Designing a minibinder against streptothricin hydrolase

How does a small helical protein cover a surface where oily and polar groups sit side by side? This site on streptothricin hydrolase mixes hydrophobic side chains with amides, charges and exposed loop backbone. A binder has to shield the oily parts from water without leaving the polar ones short of partners. All structures and outcomes here are computed, by predicting each complex and scoring its interface, rather than measured.

The target sequence is: MTPHSQPVLIVIDLQNDYFPQGKFPLWNTEVVLENIKAAINKANQANIPVIVVQHIADSSKGIAPFFNENTPGADNHAEIVAAAPNAIVVKKAFADSFFATTLEQELQKLGATDLWICGMMTQNCVTHTAISKSAEKYAVSILPDCCTTVSEILHLIALNAVSTRVPLVNSTALL

The starting binder, with 72 residues and three helices, is: SQSEEMIRMMAYQMLSAFEFIKEFKDNNEKNEKIVKAMEKYKEEMEEAMESEDYDELEELFEELDEELRKLA

Each design makes substitutions in the best binder so far, called the reference.

What happens with Ala17 to Arg, where the binder's first helix rests against target Gln123? The design scores far below the reference. The prediction cannot place it reliably on the target, perhaps because a long, charged side chain is hard to accommodate here.

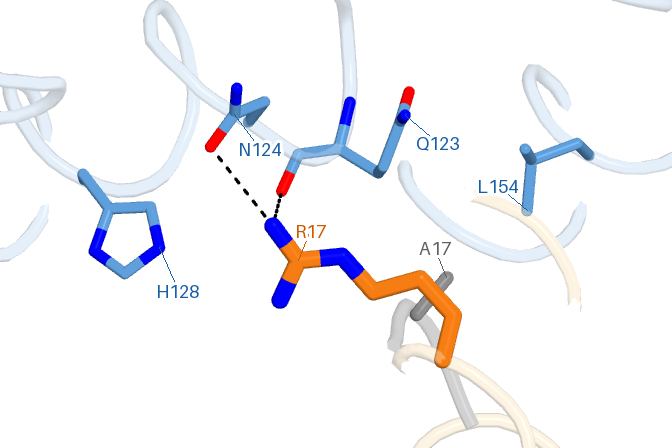
Ala17 to Arg, with the old side chain in gray, the new one in orange, and target Gln123, Asn124, His128 and Leu154 in blue. Each close-up shows one of several predicted models, with close polar atoms joined by dashes; the text follows the consensus of the predictions, so the two can differ.

How about Ile21 to Val with Lys30 to Arg? The isoleucine, on the first helix, touches target Ile157 and Ala161, while the lysine, on the second, meets target Asn160. This pair scores below the reference. Arg30 hydrogen bonds to Asn160, but Val21 keeps only Ala161, and binder Met38 also loses Ile157. Thinner coverage of that hydrophobic residue may be the cost.

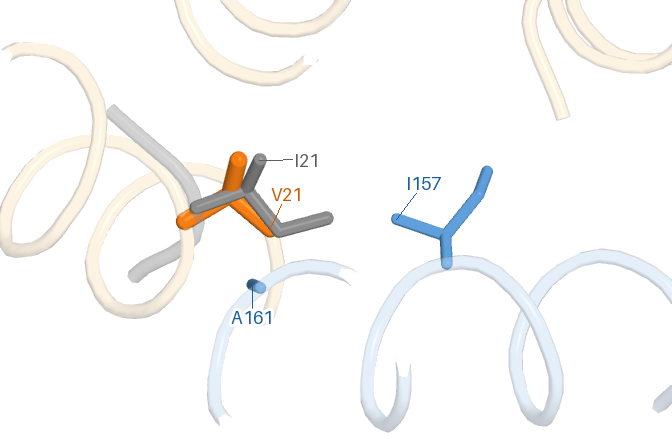
Ile21 to Val beside target Ile157 and Ala161.

What if Ala17 to Ser comes with Lys30 to Leu, changing the partners of target Gln123 and Asn160? The result falls below the reference. Ser17 only grazes target Gln123 and Leu154, and Leu30 lies against Asn160. A hydroxyl near leucine and a hydrocarbon near an amide could each be a mismatch.

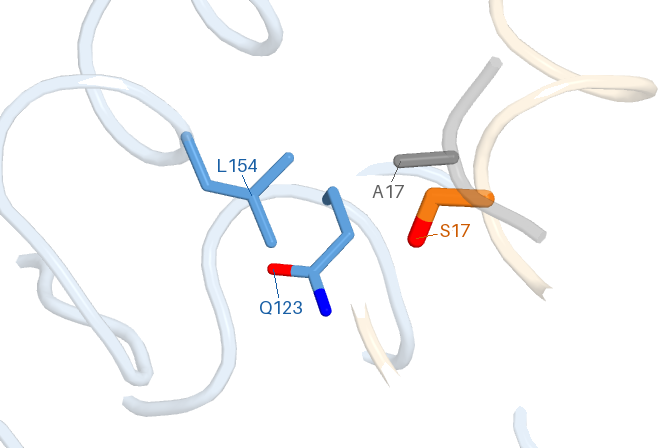
Ala17 to Ser beside target Gln123 and Leu154.

What do Phe24 to Asp and Ala72 to Glu do together? The binder's Phe24 sits in a loop against target Ala161 and Arg165, while its terminal Ala72 has no consistent partner. The design lands far below the reference, with no dependable placement on the target. Trading a broad ring for a small charge plausibly removes useful packing, though the glutamate may contribute too.

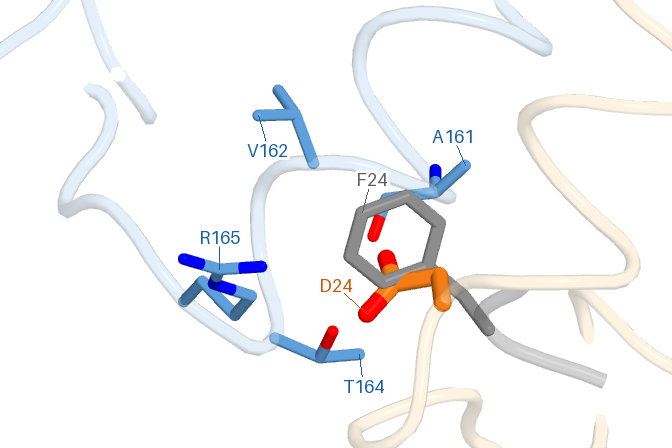
Phe24 to Asp, overlaid on the reference's pose, with target Ala161, Val162, Thr164 and Arg165.

How does Asn28 to His fare, in a binder loop that just brushes target Asn160 and Thr164? It scores below the reference. Histidine makes the same faint contacts, so they do not explain the drop.

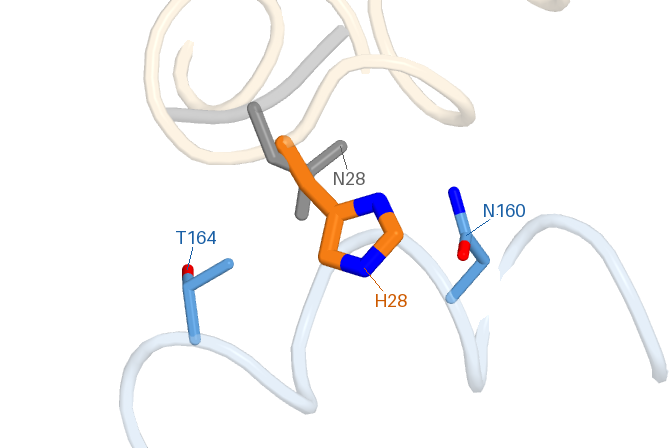
Asn28 to His near target Asn160 and Thr164.

What about Phe24 to Tyr, which adds a hydroxyl to the binder ring lying on target Ala161 and Arg165? This design comes in below the reference. Tyr24 keeps Arg165 but loses Ala161, and binder Met38 leaves target Ile157, although binder Met10 gains the target's own Phe24. The hydroxyl may shift the ring from its nonpolar seat.

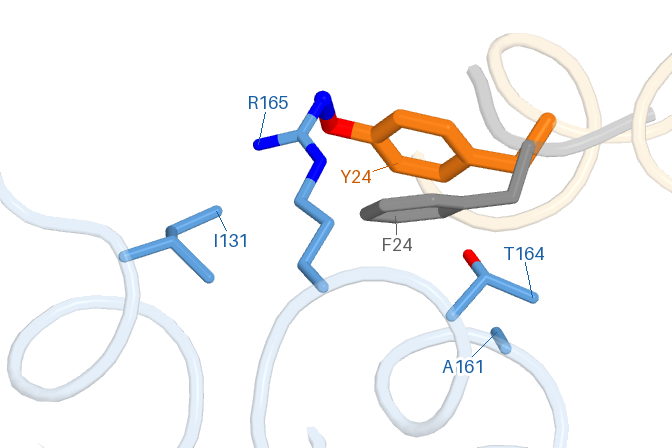
Phe24 to Tyr with target Ile131, Ala161, Thr164 and Arg165.

What follows from Met6 to Ile and Met10 to Arg? Both face target loops from the first helix, with Met6 on target Phe24 and Pro25 and Met10 on target Val150. The design scores above the reference, and both substitutions carry forward. Ile6 keeps the same partners, while Arg10 reaches target Phe24 as well as Val150. Binder Phe20 and Phe61 also pick up target Val162 and Val150, respectively. Isoleucine's stiffer shape may help, as may arginine's ability to pack with its stem while its charge stays in water.

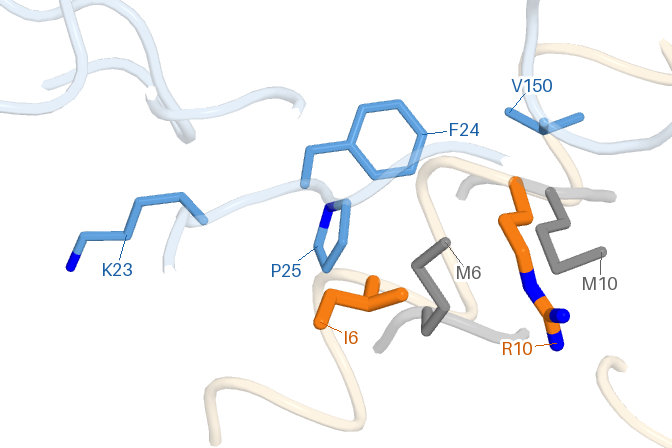
Met6 to Ile and Met10 to Arg with target Lys23, Phe24, Pro25 and Val150.

Where do Arg10 to Tyr and Asp65 to His lead? Arg10 touches target Phe24 and Val150, and Asp65, on the third helix, hydrogen bonds to target Ser151 and touches Ile153. Together they score below the reference. The new residues keep those partners, and Tyr10 adds a hydrogen bond to the backbone of target Pro25. However, binder Ile6, Met9 and Phe61 each lose packing, suggesting that the rings disturb the surrounding fit.

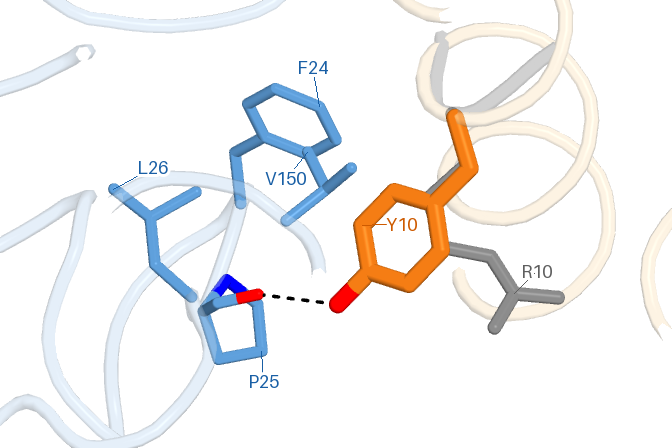
Arg10 to Tyr with target Phe24, Pro25, Leu26 and Val150.

What if Ile6 to Met accompanies Arg69 to Gln? Ile6 lies on target Phe24 and Pro25, while Arg69, on the third helix, forms a salt bridge with target Glu152 and touches Ile153. The score drops below the reference. Met6 keeps only Pro25, and Gln69 has no lasting hold on the target. Losing the charge pair is a plausible cause, though neither substitution is tested alone.

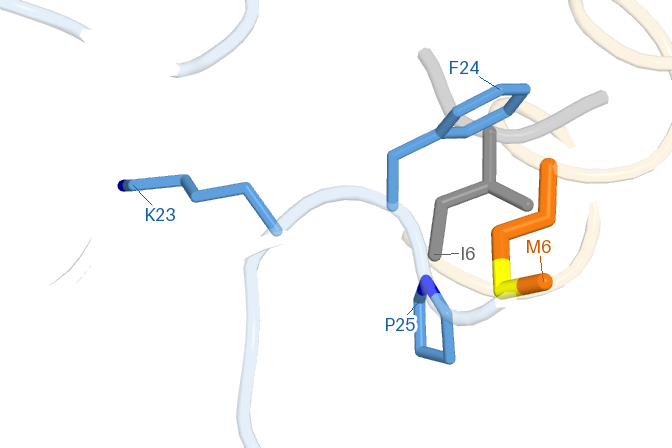
Ile6 to Met with target Lys23, Phe24 and Pro25.

What does Ala72 to Phe do at the binder's tail, which scarcely reaches target Ile153? It scores above the reference and is kept. The ring spreads across target Ile153, Leu156, Ile157 and Asn160, probably burying a largely hydrophobic helix face that alanine is too small to cover.

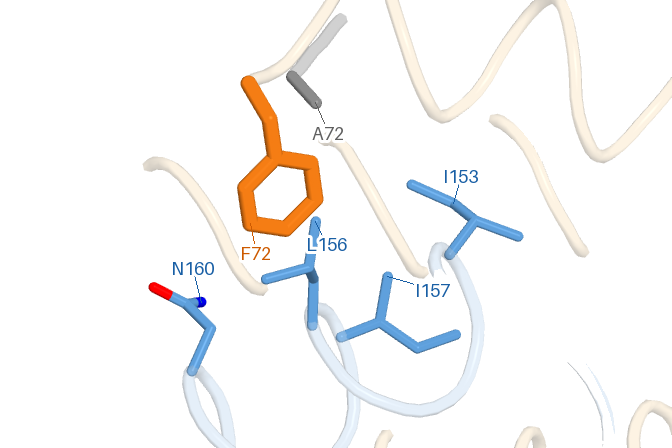
Ala72 to Phe with target Ile153, Leu156, Ile157 and Asn160.

How do Gln13 to Glu and Ile21 to Val combine? Gln13, midway along the first helix, touches target Phe24, Met121 and Val150 and hydrogen bonds to Gln123, while binder Ile21 meets target Ile157 and Ala161. The design scores about level with the reference and is set aside. Glu13 preserves the glutamine's contacts, but Val21 hardly reaches its partners. New contacts between binder Gln2 and target Lys23 may offset that loss.

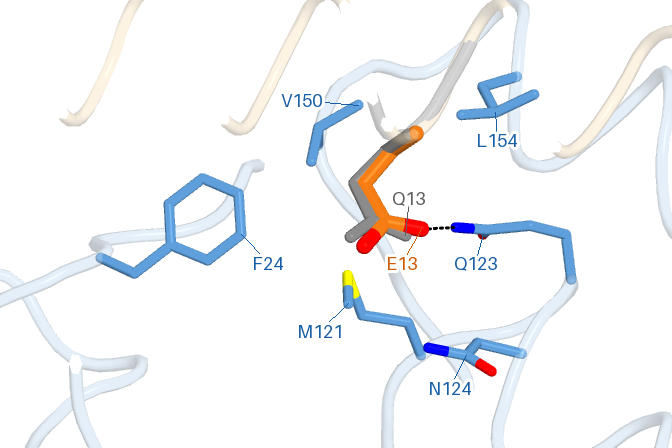
Gln13 to Glu with target Phe24, Met121, Gln123 and Val150.

And Arg10 to Val with Ala17 to Leu, at positions now touching target Val150 and Gln123, respectively? The score is essentially unchanged, so the reference stays. Both keep their partners, with Val10 adding target Phe24 and Leu17 adding target Ile157, but binder Gln13, Met38 and Phe61 lose contacts. The gains and losses may cancel, and position 17 appears to have room for a larger nonpolar group.

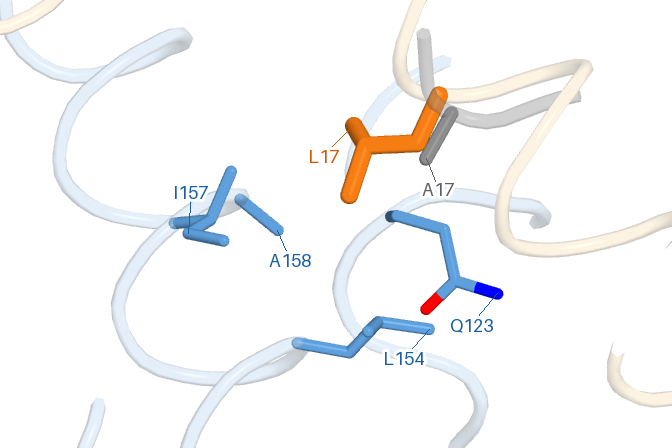
Ala17 to Leu with target Gln123, Leu154, Ile157 and Ala158.

What happens when Gln2 to Arg is paired with Gln13 to Glu? Gln2, at the start of the first helix, hydrogen bonds to the backbone of target Gly22, and Gln13 sits among target Phe24, Met121, Gln123 and Val150. This design scores above the reference and replaces it. Arg2 bonds to the backbone of both target Pro20 and Gly22, while Glu13 retains the existing contacts. Arginine's reach and multiple donors likely suit the loop's carbonyls, although the improvement belongs to the pair.

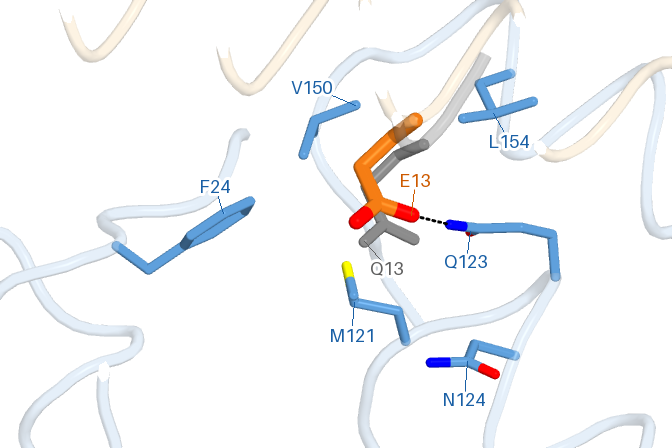
Gln13 to Glu among target Phe24, Met121, Gln123, Asn124, Val150 and Leu154.

What about Phe20 to Leu, where the first helix meets target Thr127? It scores on a par with the reference and is not adopted. Leu20 touches Thr127 and neighboring His128, suggesting that an aromatic ring is optional here.

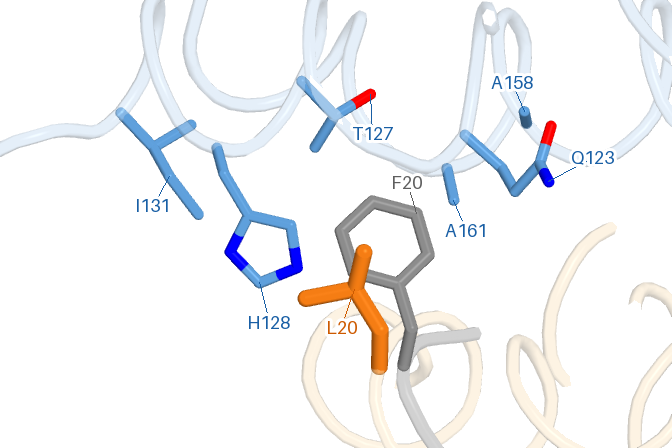
Phe20 to Leu with target Gln123, Thr127, His128 and Ile131.

How does Lys30 to Arg fare alone, at the contact with target Asn160? It roughly ties the reference, so lysine stays. Arg30 adds a hydrogen bond to Asn160, which may merely replace one with water. This hints that valine caused the earlier drop when the two were paired, though the reference has since changed.

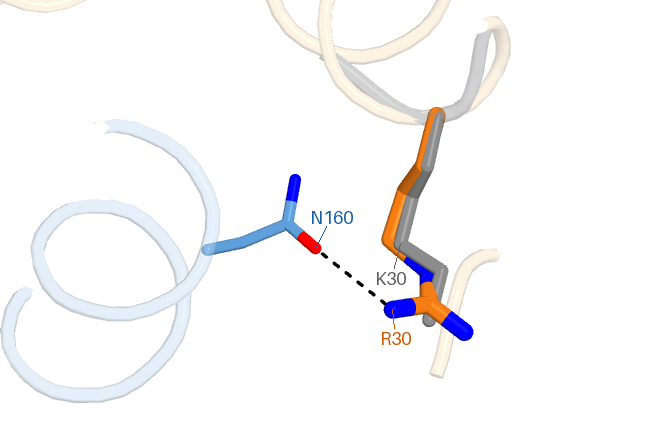
Lys30 to Arg beside target Asn160.

The best design combines Gln2 to Arg, Met6 to Ile, Met10 to Arg, Gln13 to Glu and Ala72 to Phe. It scores far above the start, and its interface is predicted with confidence.

Its sequence is: SRSEEIIRMRAYEMLSAFEFIKEFKDNNEKNEKIVKAMEKYKEEMEEAMESEDYDELEELFEELDEELRKLF

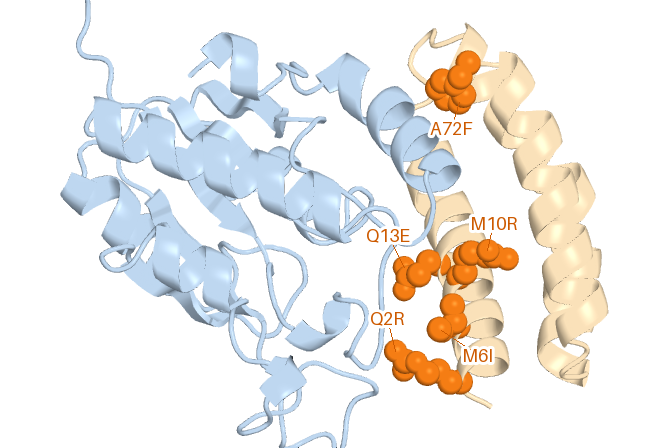
The final complex, with the target in pale blue, the binder in pale orange and the side chains that differ from the start as orange spheres.

The predictions favor hydrophobic coverage of the target helix running through Ile153, Ile157 and Ala161. Binder Ile21, Phe24, Ile34, Met38, Leu68 and Phe72 supply it, with the clearest evidence for the two phenylalanines. At the target's loops, they favor binder Ile6 together with Arg10, and Arg2 together with Glu13, combining packing with hydrogen bonds to the target's backbone and Gln123. They also support keeping a positive charge at binder position 69, opposite target Glu152.

Binder position 20 accepts Phe or Leu, and position 30 Lys or Arg. The substitutions to avoid are Arg at 17, Tyr at 24 and His at 28. Paired substitutions also argue, less directly, against acids at 24 and 72, Ser at 17 with Leu at 30, Tyr at 10 with His at 65, and shortening Ile21.